Mutating a nanobody against p53 and DNA damage-regulated protein 1

The target was p53 and DNA damage-regulated protein 1 from Anthozoa, possibly a single domain of it: MADRLASQTLQKFAELEELAQEIMEDKQQIVELDRQRNTNREALRMLKKEDKSGNNGASSSKPWVCFGNMFIKLPNGNVQAMLQQDQKNLDEEVSRLRKELKPKVSKLHELEGLPEVKGFDLTALTKDDLQSLEP

The starting binder was a nanobody of 118 residues: QVQLVESGGGLVQPGGSLRLSCAASGFTISNYIMNWYRQVPGQGLEWVTSIDTDGGTYYADSVKGRFTVSRDNPKSTVSLQMNSLKPEDTGVYYCMAPLGGSIFVAHWGQGTQVTVSS

Folding the sequences together gives this model.
């Protein structure tokens, strides 16, 4: 009887730790994807200004696009389309992660409320951290 | 808006030192790897150094041990300390930010001239 209660308690702590790890990994991924979204937005803004700034004989600007260690000049309109598609892909991935994260956070709070785990110092996301993840 | 402005170039004797600065505006430099390139007379652009978002630094073999790149994100600046300068370091030095997420567009500053001559 006592051995089974101890085993159940250890199993709940293992479940809680694994879930917390998943949440932290998802949060870190969202932060990384948000960085990419922001840099895409800034690149698009720059390219749109270059299109509008065509002076004296219409700018046919070909921005330099980085591929690893190489720079390739591509038509501005093509680069804008590529960045816009990438932005849509990033938006979808962030949305997917946020939707999947909510039930994980709810489950974590449920596990933290169980008598077996109360009173232990556990690392968990704060409410402020969770608010930063909402759309 | 997005703007990179280099400064600190000049004429220096071989063995001397210079400190270049790149002031960024219109974007948050903490999100970007920041780069220095140089254009040597009669040659194309040469990568000199990079500093990533976590502060990791990378150098071309020709400058390793002599140049030090640093960033000050709150001040939106990147600096390049150049020591033990050689005549072959002469050129126009450009700051560059690769904007974008998966596809990067190189945004360049106007450049600052460094001349190493006796």
């Amino acid at each position: 009887m006592a051995d089974r209660l101890a085993s159940q308690t250890l199993q709940k702590f293992a479940e809680l730790e694994e879930l917390a790890q998943e949440i932290m990994e998802d949060k870190q991924q969202i932060v990384e994807l948000d960085r990419q979204r922001n840099t895409n937005r800034e690149a698009l803004r720059m390219l749109k200004k270059e299109d509008k700034s065509g002076n004296n004989g219409a700018s046919s600007s070909k921005p330099w696009v980085c591929f690893g260690n190489m720079f390739i000049k591509l038509p501005n309109g093509n680069v804008q389309a590529m960045l816009q598609q990438d932005q849509k892909n990033l938006d979808e991935e962030v949305s997917r992660l946020r939707k999947e994260l909510k039930p994980k956070v709810s489950k974590l709070h449920e596990l933290e409320g169980l008598p077996e785990v109360k009173g232990f110092d556990l690392t968990a996301l704060t409410k402020d951290d969770l608010q930063s993840l909402e759309p | 808006q997005v703007q990179l402005v280099e400064s600190g170039g000049g004429l220096v004797q071989p063995g001397g030192s210079l400190r270049l600065s790149c002031a960024a505006s219109g974007f948050t430099i903490s999100n970007y790897i920041m780069n220095w390139y140089r254009q040597v007379p009669g040659q194309g652009l040469e990568w000199v150094t990079s500093i990533d978002t976590d502060g990791g630094t990378y150098y071309a073999d020709s400058v390793k041990g002599r140049f030090t790149v640093s960033r000050d994100n709150p001040k939106s600046t990147v600096s390049l300390q150049m020591n033990s300068l050689k005549p072959e370091d002469t050129g126009v030095y450009y700051c560059m930010a690769p904007l974008g997420g998966s596809i990067f567009v190189a945004h360049w500053g106007q450049g600052t001239q460094v001349t190493v001559s006796s």

Residues are numbered sequentially along each chain, not by an antibody scheme. All structures and binding outcomes here were predicted by computer, not measured.

The target's site comprised a helical stretch from Arg35 to Lys49, another from Val79 to Glu93, and strands bearing Trp64, Cys66 and Phe71. The nanobody's third binding loop, CDR3, reached all three parts, while CDR1 lay along the first helix.

The first candidate carried F104H in CDR3, where Phe104 rested against target Cys66 and hydrogen-bonded to it, backbone to backbone. The mutation boosted predicted affinity, making this design the current lead. His104 kept the same contacts, so they do not explain the gain.

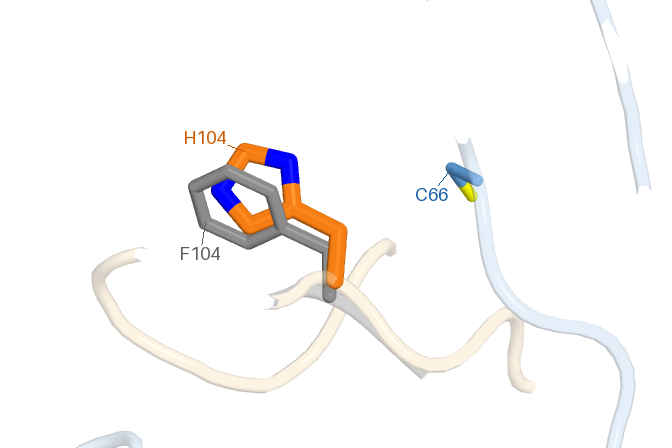
F104H is shown beside target Cys66, with the old side chain gray, the new one orange and the target blue. Only one of the repeated predictions is pictured each time, with dashes for its possible hydrogen bonds; only those that persist from model to model count as bonds in the text.

Next came F27H in CDR1 with S102R in CDR3. Phe27 had grazed target Glu42, and Ser102 had hydrogen-bonded to target Asp86. According to the prediction, this variant bound better than the current lead, and both mutations were carried forward. His27 made no stable contact, but Arg102 hydrogen-bonded to target Gln36 and formed salt bridges with Asp86 and Glu93. A long, positive side chain plausibly suited this acidic patch, although neither mutation was tested alone.

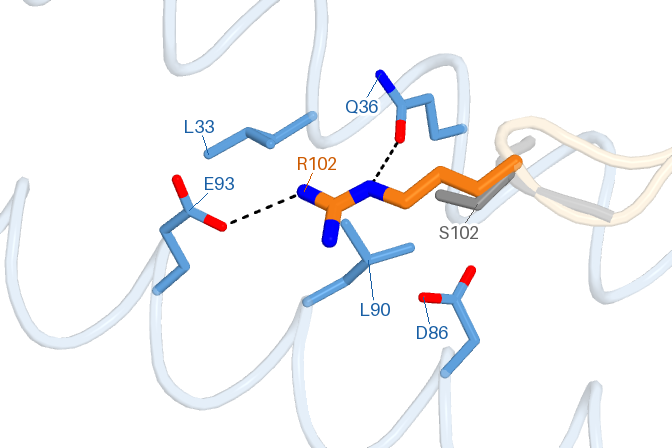
S102R is shown with target Gln36, Asp86, Leu90 and Glu93.

G100F and A106V changed two CDR3 residues whose backbones hydrogen-bonded to the target, Gly100 to Thr39 and Ala106 to Trp64. The pair was expected to weaken binding greatly and was dropped. The nanobody could not be placed reliably on the target, perhaps because backbones lying so close left little room for larger side chains.

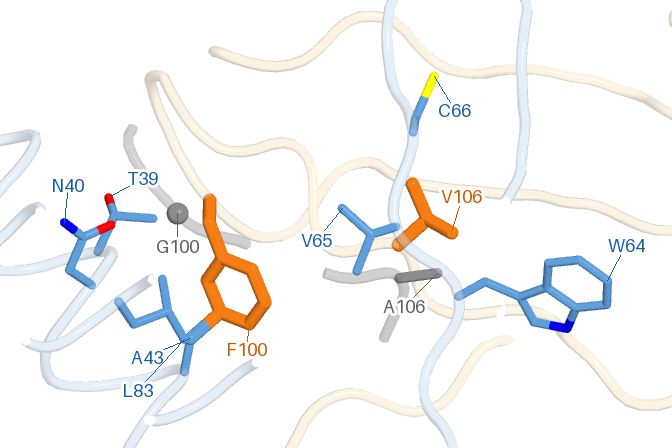
G100F and A106V are shown with target Thr39, Asn40, Trp64 and Cys66.

G100T was paired with H104L, altering the residues that bonded through their backbones to target Thr39 and Cys66. These mutations severely compromised predicted affinity and were discarded. No dependable binding arrangement emerged. Branched threonine may have crowded the target helix, but the leucine could also have contributed.

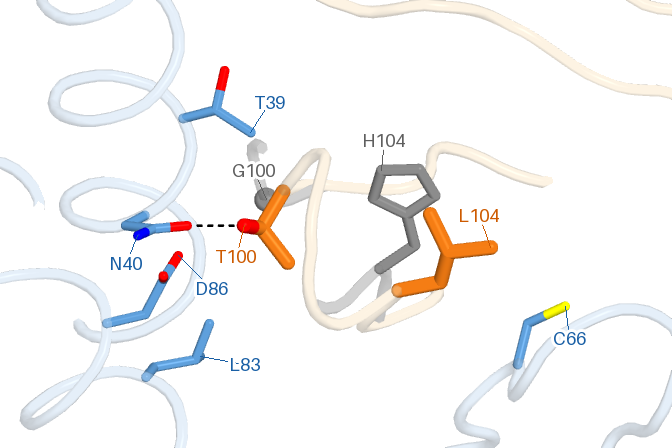
G100T and H104L are shown with target Thr39, Asn40 and Cys66.

Another candidate combined N31L in CDR1 with I103L in CDR3. Asn31 had leaned on target Arg35, and Ile103 on target Met82 and Leu83. The variant was predicted to bind worse than the current lead and was set aside. Both leucines kept those contacts, and Leu103 added target Val65, but binder Gln1 and Val105 lost their packing against target Arg45 and Met46, respectively. The new shapes may have shifted how the nanobody sat.

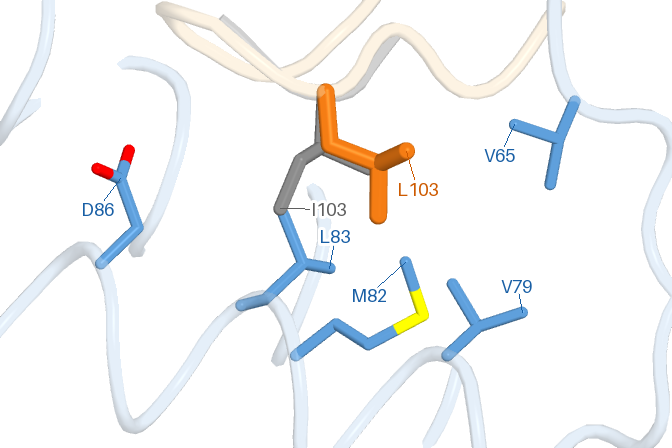
I103L is shown with target Val65, Met82 and Leu83.

Y32N in CDR1 came with P98V in CDR3. Tyr32 had pressed against target Thr39 and hydrogen-bonded to it, while Pro98 only brushed target Cys66. The pair was expected to strengthen binding and joined the current lead. Asn32 hydrogen-bonded to target Thr39 and Glu42, and Val98 lightly touched Thr39. Elsewhere, binder Asn31 gained a hydrogen bond to Glu42, binder Gly100 a backbone-to-backbone bond with Thr39, and binder Thr53 a contact with target Arg35. A smaller polar residue, release from proline's rigidity, or both may have let the loops settle against the helix.

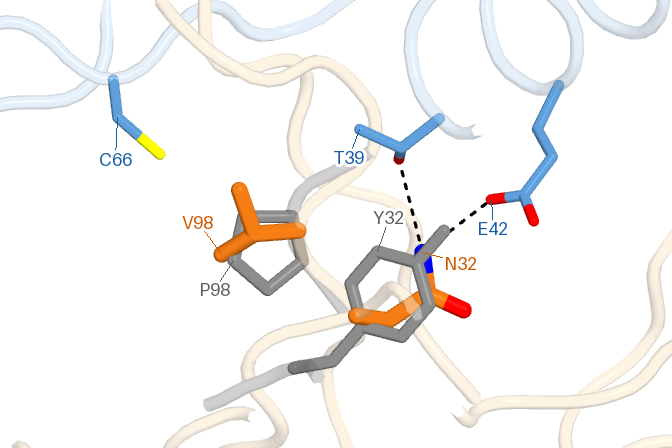
Y32N and P98V are shown with target Thr39, Glu42 and Cys66.

N31I was then combined with V105Y in CDR3. Asn31 now hydrogen-bonded to target Arg35 and Glu42, while Val105 sat loosely among nonpolar target residues including Ala43, Met46 and Leu83. The mutations sharply reduced computed affinity and were not kept. With no trustworthy placement, the cause was uncertain: isoleucine's side chain cannot hydrogen-bond to Glu42, and tyrosine may have been too bulky for the hollow.

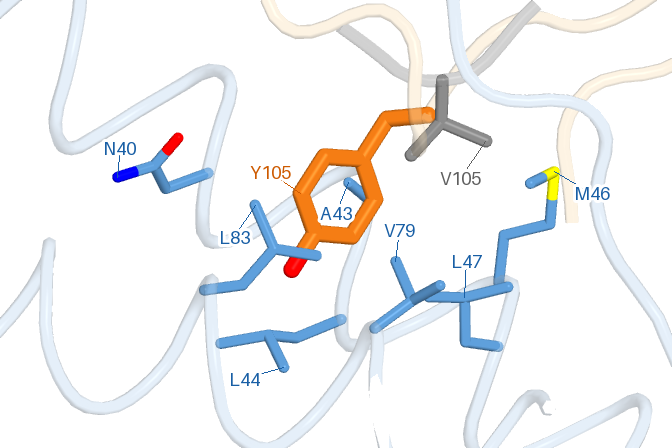
V105Y is laid onto the earlier design's pose, with target Ala43, Met46, Leu47, Val79 and Leu83.

N31G removed the side chain that lay against target Arg35 and bonded to Glu42. According to the prediction, this variant bound worse than the current lead, so Asn31 stayed. Gly31 retained only the backbone bond to Arg35, while binder Asn32 lost its bond to Glu42 and binder Thr53 its contact with Arg35. The asparagine therefore seemed to support other contacts as well as making its own.

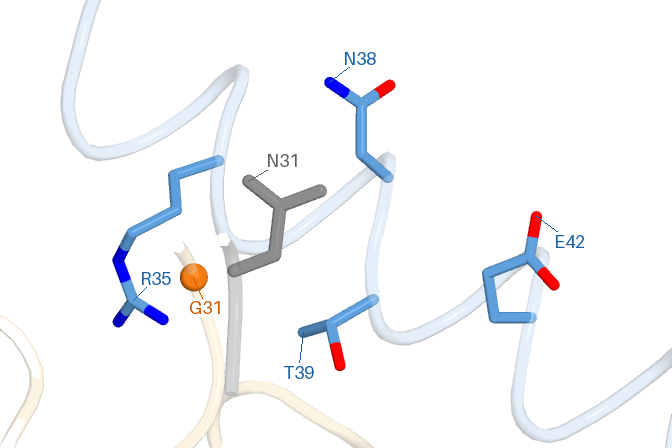
N31G is shown with target Arg35, Asn38, Thr39 and Glu42.

A106E replaced an alanine that paired backbones with target Trp64 and rested on Phe71. It was expected to weaken binding greatly and was rejected. Glu106 kept both contacts and also lay against Trp64, but binder His27, Tyr37 and Thr53 lost their packing on target Glu42, Phe71 and Arg35, respectively. A larger, charged residue probably fitted poorly on this aromatic surface, since shielding a charge from water is costly.

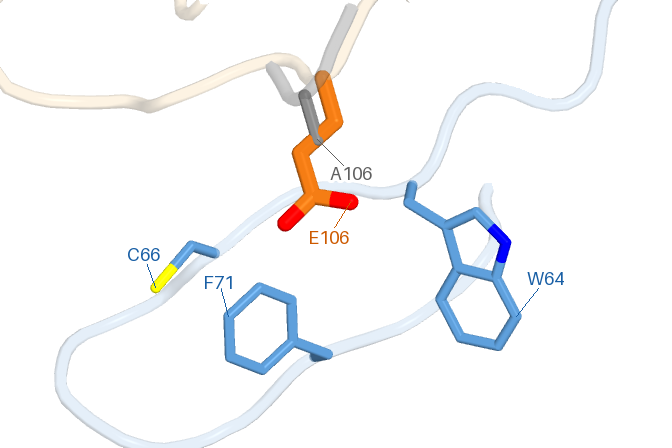
A106E is shown with target Trp64, Cys66 and Phe71.

I33E changed a CDR1 residue with no lasting target contact. The mutation largely spared predicted affinity, and the current lead stood. Glu33 also stayed clear of the target, which probably explained the tolerance, although binder Ile103 lost its contact with target Asp86.

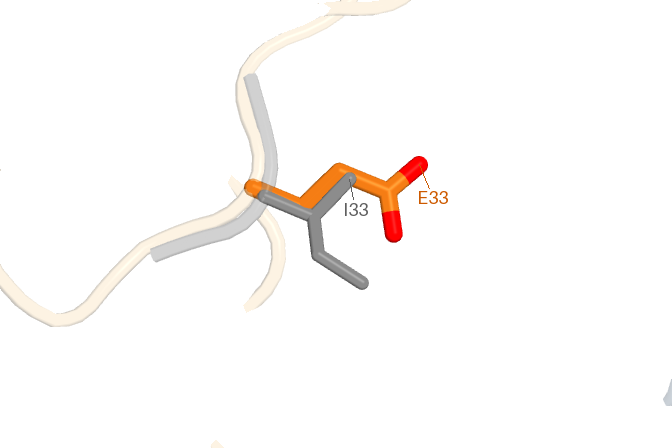
I33E is shown with no target residue near enough to draw.

L99N and H107V altered CDR3, where Leu99 had covered target Ala43 and Met46, and His107 had also met Met46. The variant was predicted to bind far worse than the current lead and was dropped. Val107 still reached Met46, but Asn99 only skimmed the helix, and binder His27 and Asn31 lost contacts with target Glu42 and Arg35. Losing leucine's hydrophobic cover was a likely cause, though the two mutations were not separated.

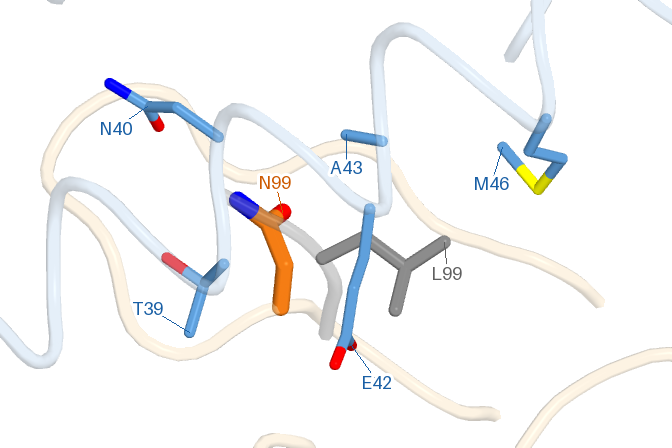
L99N is shown with target Thr39, Asn40, Ala43 and Met46.

G100M and G101V replaced the adjacent glycines whose backbones bonded to target Thr39 and Asn40. The expected result was much weaker binding, so the glycines stayed. The complex could not be modelled with confidence. Glycine permits close approaches and unusual backbone angles, and this stretch may have needed both.

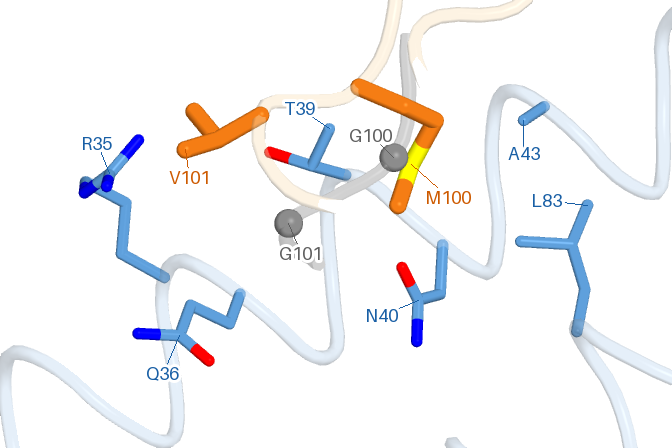
G100M and G101V are shown with target Gln36, Thr39 and Asn40.

D52N neutralized a CDR2 aspartate that had no persistent contact with the target. Computed affinity was about the same, and the mutation was not adopted. Asn52 likewise found no partner, suggesting that this charge mattered little, though binder Arg102 no longer packed against target Asp86.

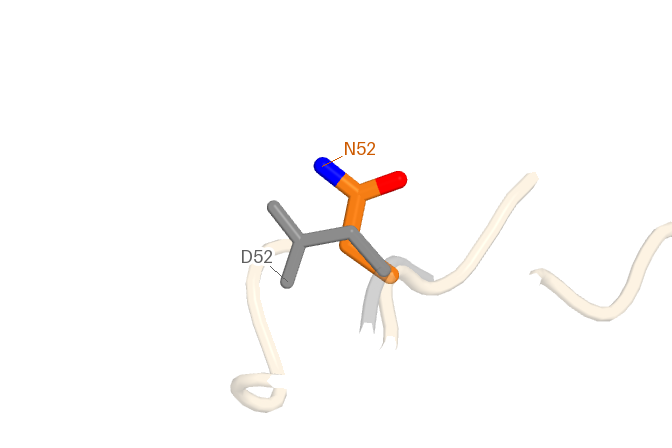
D52N is shown without target residues, none being close enough.

G100T was next paired with A106F. Gly100 had bonded to target Thr39, while Ala106 had bonded to target Trp64 and touched Phe71. According to the prediction, the variant bound far worse than the current lead, and it was discarded. It had no reliable position on the target, consistent with crowding at either site or both.

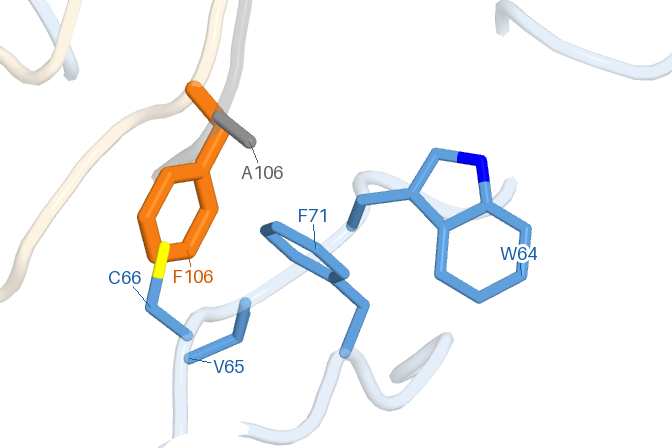
A106F is laid onto the earlier design's pose, with target Trp64, Val65, Cys66 and Phe71.

T53Y in CDR2 came with V105M. Thr53 had rested on target Arg35, and Val105 had lightly touched the hollow around target Ala43 and Met46. The pair was expected to leave binding essentially unchanged and was not carried forward. Tyr53 kept the Arg35 contact, and Met105 nestled against target Ala43, Met46, Leu47 and Pro63. However, binder Arg102 and Ile103 lost packing against target Leu90 and Asp86, so gains on one helix may have been offset on the other.

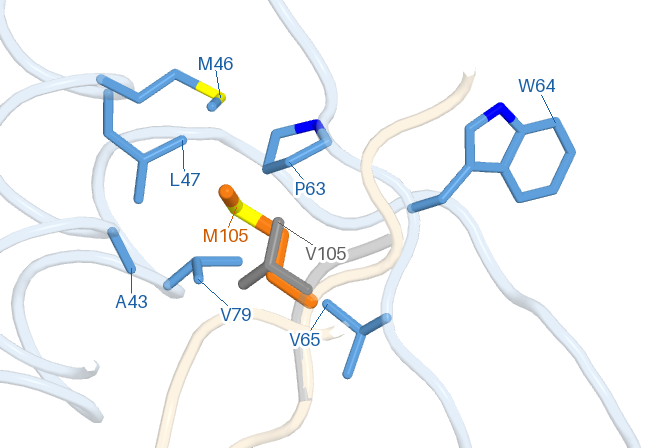
V105M is shown with target Ala43, Met46, Leu47 and Pro63.

I103G removed the side chain lying against target Met82, Leu83 and Asp86. The mutation severely compromised predicted affinity and was rejected. No convincing complex emerged, suggesting that isoleucine served as a hydrophobic anchor, though an extra glycine may also have loosened the loop.

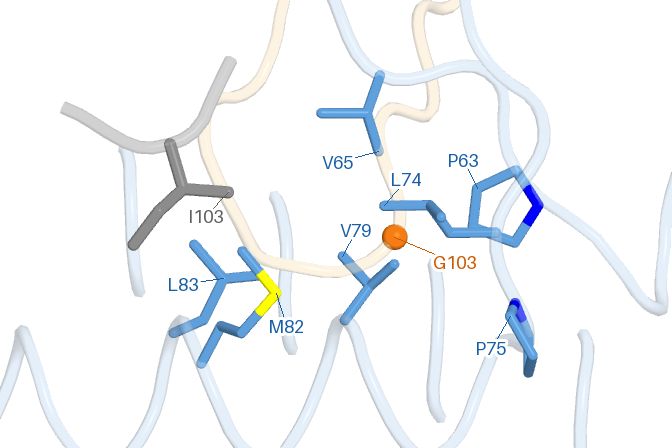
I103G is laid onto the earlier design's pose, with target Val65, Val79, Met82 and Leu83.

The best design overall carried F27H, Y32N, P98V, S102R and F104H, had a confidently modelled interface, and was predicted to bind far better than the starting nanobody: QVQLVESGGGLVQPGGSLRLSCAASGHTISNNIMNWYRQVPGQGLEWVTSIDTDGGTYYADSVKGRFTVSRDNPKSTVSLQMNSLKPEDTGVYYCMAVLGGRIHVAHWGQGTQVTVSS

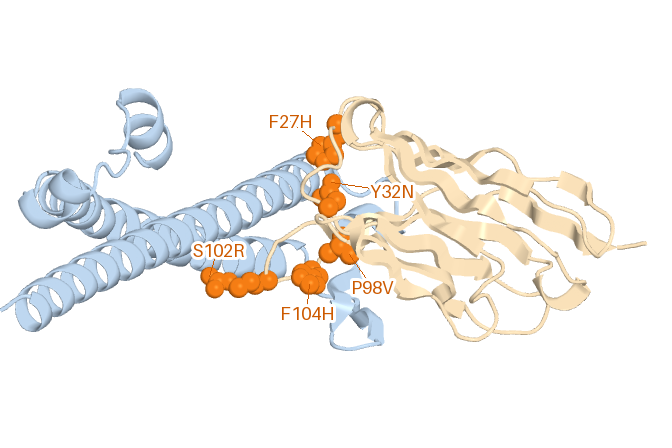
The final complex is shown with the target pale blue, the binder pale orange and the side chains that differ from the start as orange spheres.

Against this target, the predictions favored a CDR3 whose backbone lay close to the surface, with glycines at binder positions 100 and 101 and alanine at 106. Hydrophobic Leu99 and Ile103 rested on the two target helices, Arg102 paired with target Asp86, and histidine was preferred to phenylalanine at binder position 104. Binder Tyr37, Met96 and Trp108 gathered around target Phe71 but were never varied. In CDR1, the predictions favored polar side chains, with His27, Asn31 and Asn32 all hydrogen-bonding to target Glu42 in the final model.

On the binder, the predictions argued most directly against glutamate at 106 and against stripping the side chain from 31 or 103. From paired mutations only, they also discouraged larger residues at 100, 101 and 106, a polar residue at 99, nonpolar ones at 31, and tyrosine at 105. The changes tried at 33 and 52, which lacked stable target contacts, made little predicted difference.